A tryptophan stands on a short helical stretch of hyaluronate lyase, with greasy side chains and several acids nearby. This is the site facing our antibody Fv. Every structure here is computed, and every verdict on binding is a prediction from the modelled interface, with nothing measured.

Target sequence: MQKLNINTHMWGYDVSEIEHETVTKSDHSMYSKFTYPNGFVLETEMHPDGTVNVKCNKPLRREADGSYTPIID

Starting antibody: VH: EVQLVESGAEVKKPGSSVKVSCMASGGSFSSHGYSWVRQAPGQGLEWMGGIIPKFGMTNYAQKFQGRVTITADASTSTVYMELSSLRSEDTAVYYCARHRYGGPGSRGGYGLDVWGQGTTVTVSS VL: QSALTQPASLSGSPGQSITISCSGSSSNIGGGYAVSWYQQHPGKAPKLIIYDVSKRPSGVSDRLSGSKSGTTASLTISGLQAEDEADYYCSSLGPGDRLVFGGGTKLTVL

This is the structural model for those sequences.
């Protein structure tokens, strides 16, 4: 099972500088939002039926290795 | 002072799995990311993957995708690496290492600043 | 083949300066990613000696310095001493939030 590989620079930041918000909704969906110091925002919503919705606030460039890099102004 | 203490040496048969533990002491476990790096005899360092325990976020080197699983247990301040379908080429010393704190606003604070003593895994028939 | 290329071996005499190169590409060192360097003595775990291209952790000698130009990072050791004889690895963050290591350089002090 392949997951979407987004280049977030996670190893280049202190964990304390990454903002993380989670909410369990009334329908038992789980919402997650990561805000990185460079302004990239990644939102994930996982539903009880196993579907996962992913949104981000920047366009993505696909890399030769199949990963995605946020295009930051 | 922060220390990473790894589990003892392992001798394994081809086709089996190994799970190595790495216990962090003297520091804030959930404030850091952790990586596993291996070194085959006479060879260089090879990054296998890592985890940020606070978020449960993992990332794996493409070479090991599908064979490696990295987990964490915050209650024991321990990170684990499990490697399956072992082959003789997997004979190596397996190190756990902690990602450093780069300071507020740092985009380039990358580095593995604390290392375990290494766990020798030998795969032989 | 490693994504980061280092010379396999280098040698120098006590008191000399030597520079170890680490050649990458636009997808790692050249992409604005930080570079770190590790020293490893035989039988021991690696030790972080340079992070963020040029910064030294506490306790690391100021004889060790790092730099970067374009897609190449460099580690310079001045005033070579016997204890500098070790293996040296560069590392960078690459695409996919994956770390890569150079192939390593064996430094001999003669």
């Amino acid at each position: 099972m392949q997951k979407l590989n987004i280049n977030t620079h996670m190893w280049g930041y202190d964990v304390s500088e990454i903002e993380h918000e989670t909410v369990t909704k009334s329908d038992h969906s789980m919402y997650s939002k990561f805000t990185y110091p460079n302004g990239f925002v990644l939102e994930t919503e996982m539903h009880p039926d196993g579907t996962v919705n992913v949104k981000c606030n920047k366009p993505l460039r696909r890399e030769a290795d199949g990963s995605y890099t946020p295009i930051i102004d | 002072e922060v220390q990473l203490v790894e589990s003892g040496a392992e001798v394994k048969k081809p086709g089996s799995s190994v799970k190595v533990s790495c216990m962090a002491s003297g520091g804030s476990f959930s404030s850091h990311g952790y990586s596993w790096v291996r070194q085959a005899p006479g060879q260089g360092l090879e990054w296998m993957g890592g985890i940020i325990p606070k978020f449960g976020m993992t990332n794996y080197a493409q070479k090991f995708q599908g064979r490696v699983t990295i987990t964490a247990d915050a209650s024991t301040s321990t990170v684990y690496m499990e490697l399956s379908s072992l082959r003789s080429e997997d004979t190596a010393v397996y190190y756990c290492a902690r990602h450093r704190y780069g300071g507020p606003g740092s985009r380039g604070g990358y580095g593995l600043d604390v290392w375990g003593q290494g766990t020798t895994v030998t795969v032989s028939s | 083949q490693s994504a980061l290329t280092q010379p396999a071996s280098l040698s120098g005499s006590p008191g000399q300066s030597i520079t170890i190169s680490c050649s990458g590409s636009s997808s790692n060192i050249g992409g604005g990613y930080a570079v770190s360097w590790y020293q490893q003595h035989p039988g021991k775990a690696p030790k972080l000696i340079i992070y963020d291209v040029s910064k030294r952790p506490s306790g690391v000698s100021d004889r060790l310095s790092g730099s970067k130009s374009g897609t190449t990072a460099s580690l310079t050791i001045s005033g070579l001493q016997a204890e500098d004889e070790a293996d040296y690895y560069c590392s960078s963050l690459g695409p996919g939030d994956r770390l890569v290591f150079g192939g390593g350089t064996k430094l001999t002090v003669l």

Numbering runs sequentially along each chain. Antibody residues are marked heavy or light; unmarked ones, such as that tryptophan, Trp11, are the target's. Each round alters the working design, the best so far.

Q: Heavy Phe55 in CDR-H2 lies against Val15, Ile18, His20 and Phe34, and heavy His99 in CDR-H3 against Trp11. Is heavy p.Phe55Thr/p.His99Thr predicted to bind worse than the starting design?

A: Yes, far worse, and no reliable pose emerges. Small threonines probably cannot cover the surfaces those rings did, though either loss could be responsible.

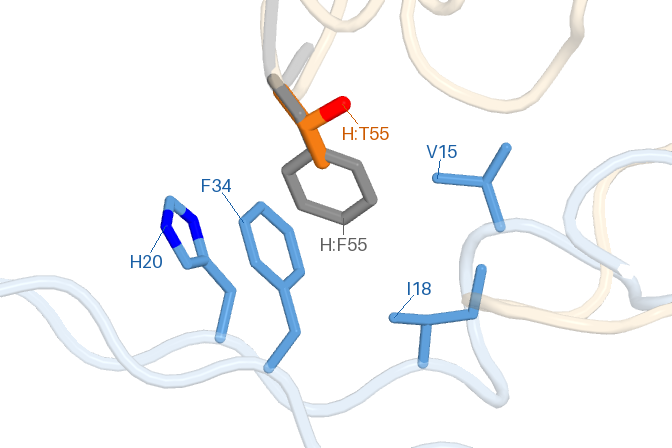
Heavy p.Phe55Thr laid onto the earlier pose by Val15, Ile18, His20 and Phe34, with the old side chain gray, the new orange and target residues blue. Each close-up shows one of several predicted models, with close polar atoms joined by dashes; the discussion ignores those that don't recur across predictions.

Q: Heavy Ser30 in CDR-H1 grazes Val15, and heavy Gly50 in CDR-H2 grazes Trp11. Would you expect heavy p.Ser30Asp/p.Gly50Pro to bind more tightly or more loosely?

A: More loosely, the prediction says, with no dependable pose. Proline may distort the backbone near Trp11, or aspartate may suit this acidic neighbourhood poorly.

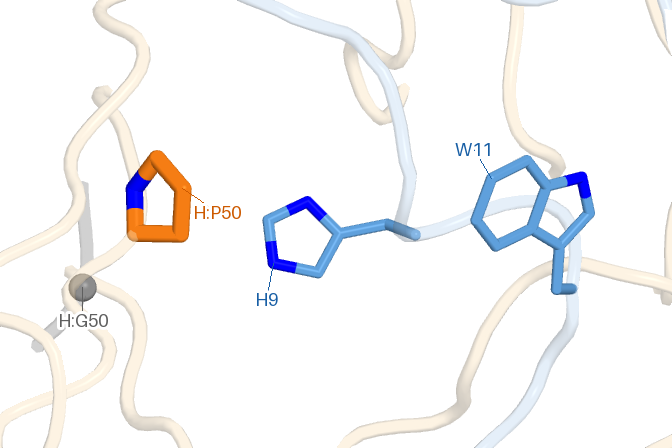
Heavy p.Gly50Pro with His9 and Trp11.

Q: In CDR-H3, heavy Tyr101 rests on Asp14 and heavy Pro104 brushes Glu17. Does heavy p.Tyr101Ser/p.Pro104Lys weaken predicted binding?

A: No, it strengthens it, and this becomes the working design. Heavy Ser101 hydrogen-bonds to Asp14 and Ser16, suggesting that a small hydroxyl fits this polar edge. Heavy Lys104 finds no lasting partner, though its charge may complement the nearby acids.

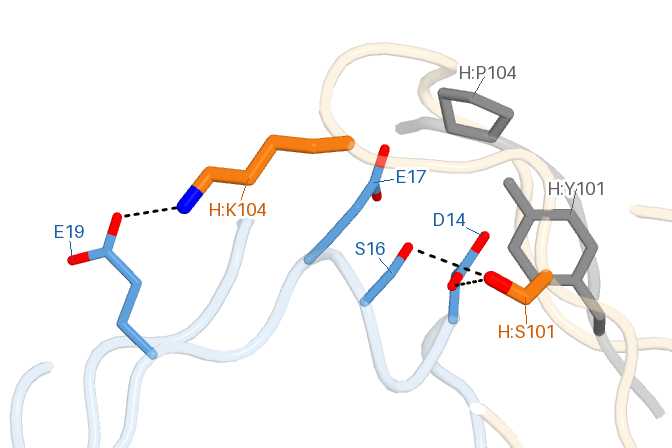
Heavy p.Tyr101Ser/p.Pro104Lys with Asp14, Ser16, Glu17 and Glu19.

Q: Heavy Lys54 in CDR-H2 just reaches Val15, while heavy Lys104 holds nothing steadily. Is heavy p.Lys54Phe/p.Lys104Tyr worse in predicted binding than the working design?

A: Yes, much worse, and the complex cannot be placed with confidence. Losing positive charge beside an acidic surface may matter, as may the added bulk.

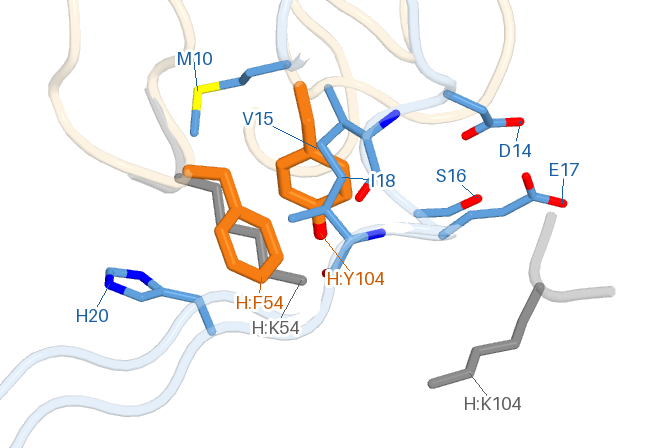
Heavy p.Lys54Phe/p.Lys104Tyr laid onto the earlier pose near Asp14, Val15 and Glu17.

Q: Heavy Lys104 still lacks a partner, and heavy Gly109, also in CDR-H3, skims Gly12. Is heavy p.Lys104Ser/p.Gly109Leu expected to bind more tightly or more loosely?

A: More loosely in the model, despite new hydrogen bonds from the heavy Ser104 backbone to Glu17 and from light Tyr33 to His9. Heavy Leu109 still only skims Gly12. The lost charge or lost glycine flexibility may outweigh those gains.

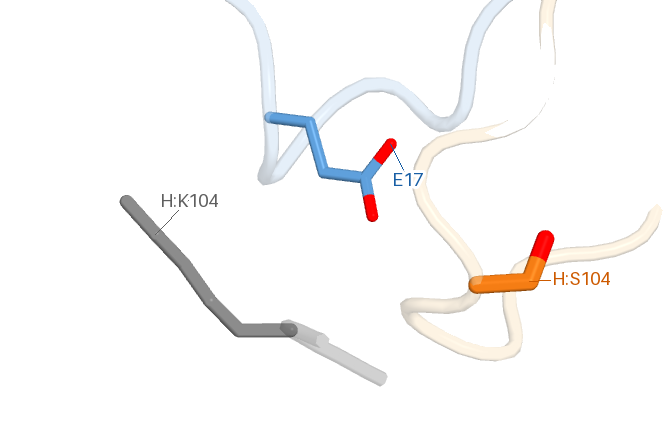
Heavy p.Lys104Ser by Glu17, with the old binder laid onto the new pose.

Q: Heavy Ser31 in CDR-H1 brushes Val15 and Ser16, and light Leu93 in CDR-L3 presses on His9 and Trp11. Does heavy p.Ser31Pro with light p.Leu93Ile make a weaker predicted binder?

A: No, a stronger one, and both changes are kept. Heavy Pro31 makes the same faint contacts, while light Ile93 keeps only Trp11. Heavy Ile52 leaves Met10, and heavy Gly109 gains a backbone-to-backbone hydrogen bond with Gly12. The loops may simply seat better.

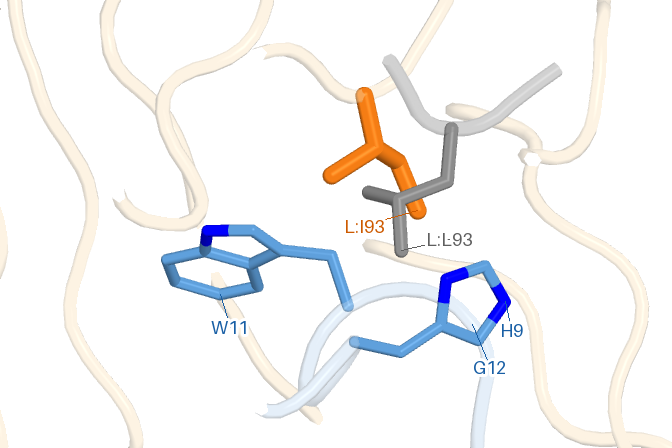
Light p.Leu93Ile with His9, Trp11 and Gly12.

Q: Heavy Pro31 brushes Val15 and Ser16, and heavy Phe55 covers Val15, Ile18, His20 and Phe34. Is heavy p.Pro31Ala/p.Phe55Trp predicted to bind worse?

A: Yes, far worse. Heavy Ala31 touches what proline did, and heavy Trp55 even adds Met10 and a hydrogen bond to His20. But heavy Gly109 loses its bond to Gly12, light Pro95 leaves Asp65, and light Asp97 stops packing against Thr8. The larger ring may lever other loops out of place.

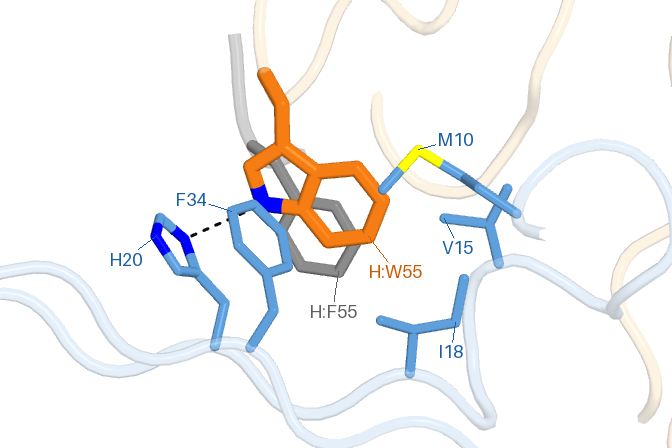
Heavy p.Phe55Trp with Met10, Val15, Ile18, His20 and Phe34.

Q: Heavy Ile51 in CDR-H2 grazes Trp11, and heavy Tyr110 in CDR-H3 grazes Trp11 and Gly12. Would you expect tighter or looser binding from heavy p.Ile51Phe/p.Tyr110Gln?

A: Much looser, as modelled. Heavy Phe51 stays peripheral and heavy Gln110 settles on Gly12. Contacts appear elsewhere, including heavy Trp47 on Trp11, but the heavy Gly109 bond disappears. The original residues may support loop shape.

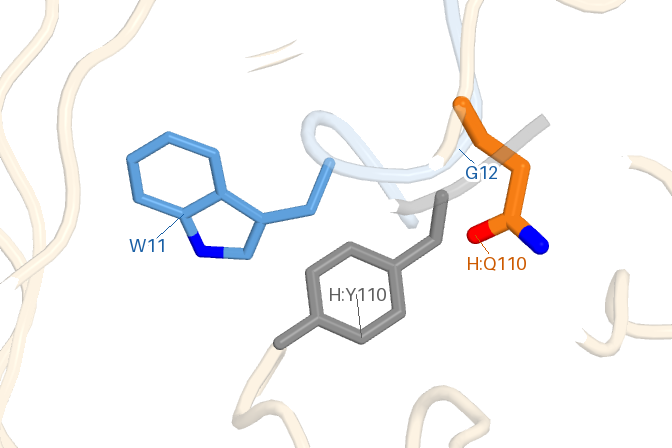
Heavy p.Tyr110Gln with Trp11 and Gly12.

Q: Heavy Gly109 bonds to the Gly12 backbone, and light Ile93 leans on Trp11. Does heavy p.Gly109Tyr with light p.Ile93Leu weaken predicted binding?

A: Yes, it does. Light Leu93 regains His9 and heavy Ile52 regains Met10, but heavy Tyr109 has no stable contact and heavy Gly102 loses its backbone bond to Asp14. As with leucine earlier, a side chain at heavy 109 may hinder close approach, though neither was tried alone.

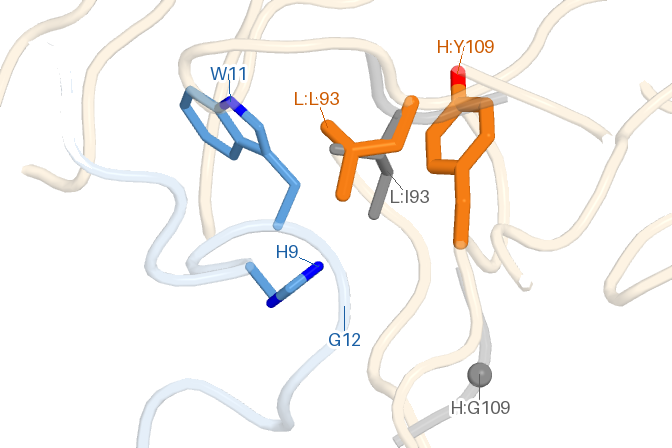
Light p.Ile93Leu and heavy p.Gly109Tyr with His9, Trp11 and Gly12.

Q: Heavy Gly50 grazes Trp11, and heavy Ile52 in CDR-H2 sits against Trp11 and Val15. Is heavy p.Gly50Lys/p.Ile52Val worse in predicted binding?

A: Yes, far worse, with no trustworthy pose. Lysine, like proline before it, may not fit where glycine sat, and valine offers less hydrophobic surface.

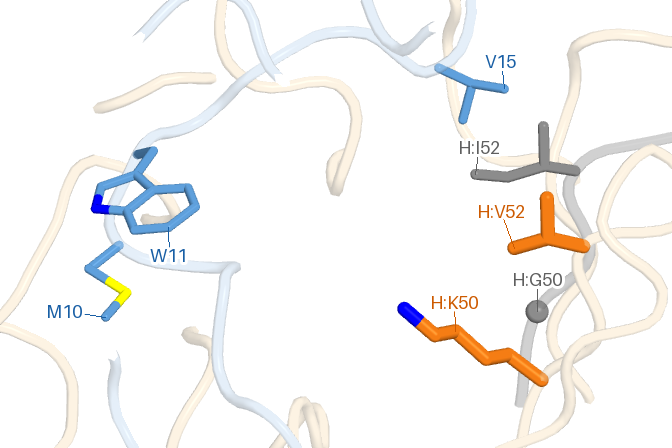
Heavy p.Gly50Lys/p.Ile52Val with Met10, Trp11 and Val15.

Q: Heavy Tyr110 skims Trp11 and Gly12. Light Asp97 in CDR-L3 nestles against Asn7, Thr8 and Met10, hydrogen-bonding to the Thr8 side chain, the Thr8 and His9 backbone and, through its own backbone, Trp11. Should heavy p.Tyr110Arg with light p.Asp97Ala bind more tightly or more loosely?

A: Far more loosely, by prediction, and the pose is uncertain. Alanine cannot accept the carboxylate's hydrogen bonds, a likely cost, although the arginine may contribute.

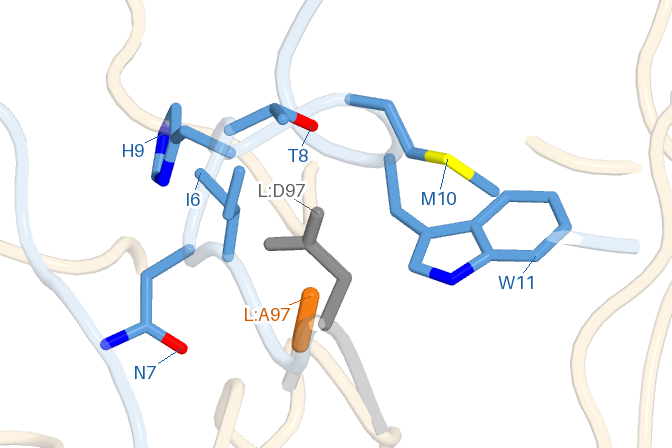
Light p.Asp97Ala laid onto the earlier pose by Asn7, Thr8, His9, Met10 and Trp11.

Q: Heavy Gly33 in CDR-H1 brushes Trp11 and Val15, while light Tyr33 in CDR-L1 currently has no steady partner. Does heavy p.Gly33Ala with light p.Tyr33Arg make a weaker predicted binder?

A: Yes, weaker. Light Arg33 lies on His9, but heavy Ala33 brushes only Val15, heavy Lys54 leaves Val15, and the heavy Gly109 bond goes. Even a methyl group may crowd this spot.

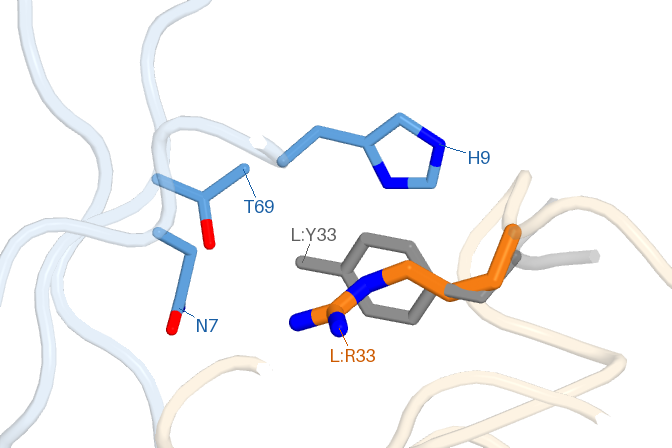
Light p.Tyr33Arg with Asn7, His9 and Thr69.

Q: Heavy Pro31 grazes Val15 and Ser16, and light Pro95 in CDR-L3 rests on Asp65. Is heavy p.Pro31Leu with light p.Pro95Tyr predicted to bind worse?

A: No, better, and both changes join the working design. Light Tyr95 lies along Glu63 and Asp65 and hydrogen-bonds to Glu63, while heavy Leu31 merely grazes Val15. Heavy Ser101 bonds to Asp14, and the heavy Gly108 backbone to Glu17. Tyrosine's reach and hydroxyl plausibly explain the gain, though it is not isolated.

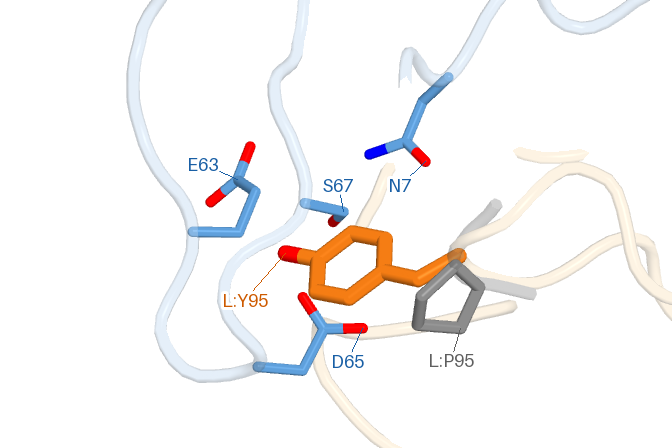
Light p.Pro95Tyr with Asn7, Glu63, Asp65 and Ser67.

Q: Heavy Tyr110 skims Trp11 and Gly12, and light Tyr95 holds Glu63 and Asp65. Would you expect heavy p.Tyr110Ile with light p.Tyr95His to bind more tightly or more loosely?

A: Much more loosely, in the model. Heavy Ile110 keeps the faint contacts, and light His95 still meets both acids but without the hydrogen bond, perhaps being too short. Heavy Gly108 also loses Glu17. Each replacement of heavy Tyr110 has accompanied a large drop, hinting at a structural role.

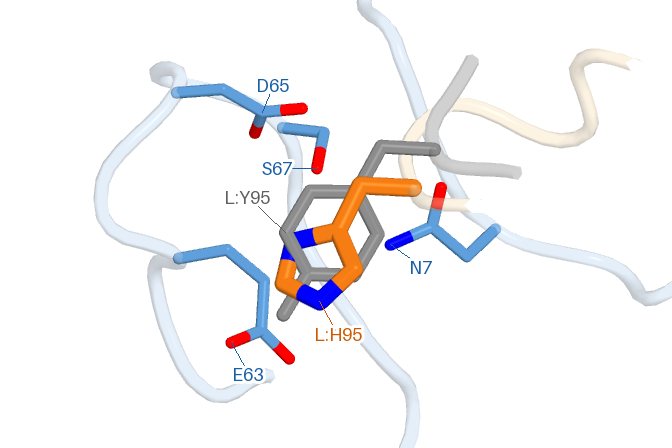
Light p.Tyr95His with Asn7, Glu63, Asp65 and Ser67.

Q: Heavy Gly33 brushes Trp11 and Val15, and heavy Arg100 in CDR-H3 brushes Asp14. Does heavy p.Gly33Phe/p.Arg100Tyr weaken predicted binding?

A: Yes, greatly. Heavy Phe33 finds no firm contact, heavy Tyr100 still brushes Asp14, and the pose shifts. Heavy Ile52 and heavy His99 leave Trp11, while CDR-H2 picks up Met1 and Lys3. Crowding at heavy 33 would fit the alanine result too.

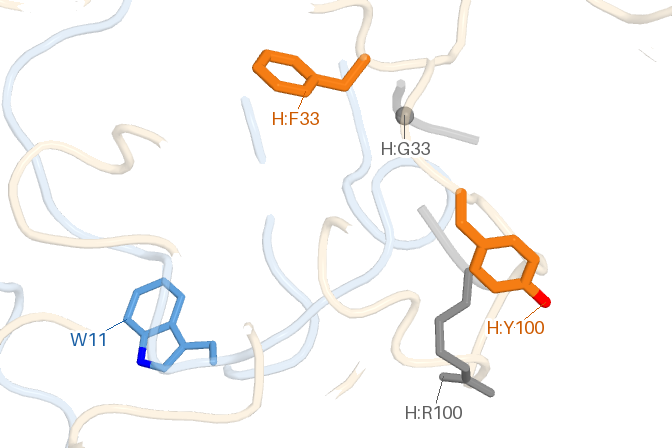
Heavy p.Gly33Phe/p.Arg100Tyr with Trp11.

Q: Heavy Tyr34 in CDR-H1 grazes Trp11, and light Tyr95 bonds to Glu63 while covering Asp65. Is heavy p.Tyr34Phe with light p.Tyr95Arg worse in predicted binding?

A: Yes, far worse. Heavy Phe34 still grazes Trp11. Light Arg95 forms a salt bridge with Glu63 but leaves Asp65, and the heavy Gly109 bond is lost. An exposed ion pair may not replace tyrosine's fit, or the hydroxyl of heavy Tyr34 may matter.

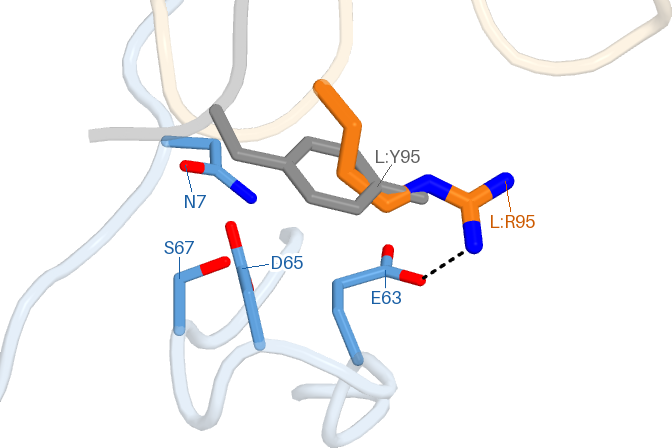
Light p.Tyr95Arg with Asn7, Glu63, Asp65 and Ser67.

Q: Heavy Leu31 grazes Val15, and light Leu99 in CDR-L3 presses on Trp11. Should heavy p.Leu31Tyr with light p.Leu99Ile bind more tightly or more loosely?

A: Neither; it is predicted to bind about as well, and the working design stays. Both contacts persist, suggesting that heavy 31 has room to spare and either aliphatic isomer can serve at light 99.

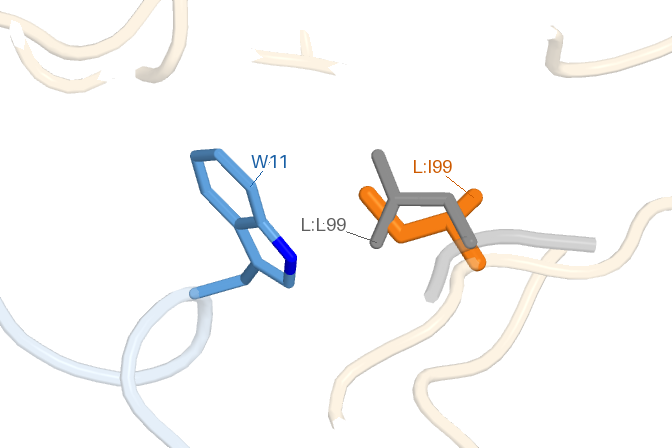
Light p.Leu99Ile with Trp11.

Q: Heavy Ile52 sits against Trp11 and Val15, and light Tyr33 now lies on His9. Does heavy p.Ile52Trp with light p.Tyr33Ala make a weaker predicted binder?

A: Yes, much weaker. Heavy Trp52 keeps Trp11 but trades Val15 for Met10, and light Ala33 hardly reaches His9. Taken with the valine result, heavy 52 may need isoleucine's size, though lost His9 cover could also count.

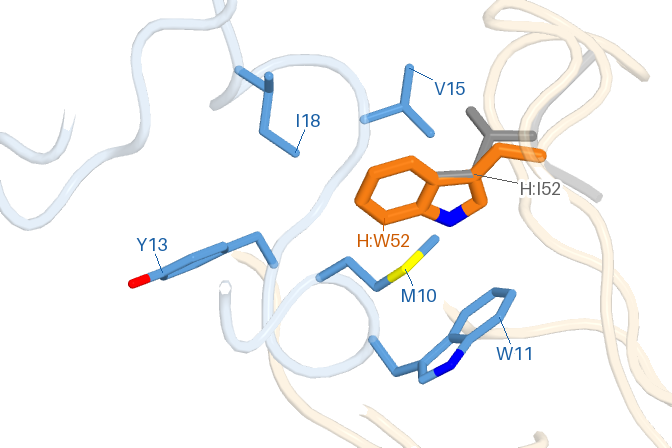
Heavy p.Ile52Trp with Met10, Trp11, Tyr13, Val15 and Ile18.

The best design overall carries heavy p.Ser31Leu/p.Tyr101Ser/p.Pro104Lys and light p.Leu93Ile/p.Pro95Tyr. It is predicted to bind far better than the start, with a confidently modelled interface.

Final antibody: VH: EVQLVESGAEVKKPGSSVKVSCMASGGSFSLHGYSWVRQAPGQGLEWMGGIIPKFGMTNYAQKFQGRVTITADASTSTVYMELSSLRSEDTAVYYCARHRSGGKGSRGGYGLDVWGQGTTVTVSS VL: QSALTQPASLSGSPGQSITISCSGSSSNIGGGYAVSWYQQHPGKAPKLIIYDVSKRPSGVSDRLSGSKSGTTASLTISGLQAEDEADYYCSSIGYGDRLVFGGGTKLTVL

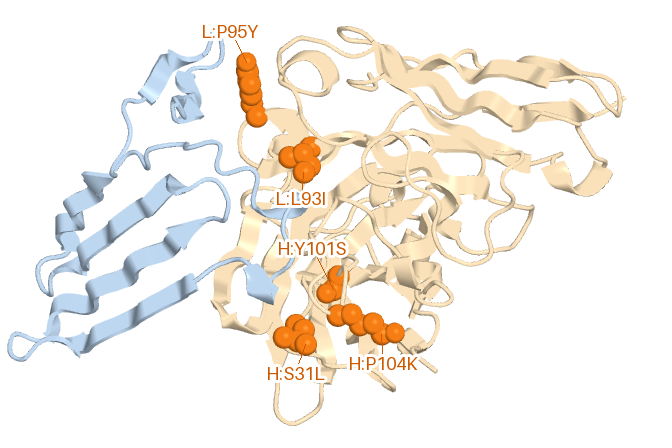
The whole final complex, with the target pale blue, the binder pale orange and side chains that differ from the start as orange spheres.

What, then, does this target want? Changes came in pairs, so individual preferences remain inferences. The predictions favor enclosing Trp11 with heavy Ile52, heavy His99, light Ile93 and a leucine or isoleucine at light 99. They favor phenylalanine at heavy 55 over Val15, Ile18, His20 and Phe34, with heavy Met57 on Met10 and Phe34.

At the polar edges, they favor light Asp97 bonding to Thr8 and His9, light Tyr95 reaching Glu63, a small hydroxyl at heavy 101 for Asp14, and a CDR-H3 backbone free to meet Gly12, Asp14 and Glu17.

They argue against replacing the glycines at heavy 33, 50 and 109, resizing heavy 52 or 55, or giving up heavy Tyr110 or the lysines at heavy 54 and 104. A new local contact often comes with weaker predicted binding when contacts elsewhere are lost.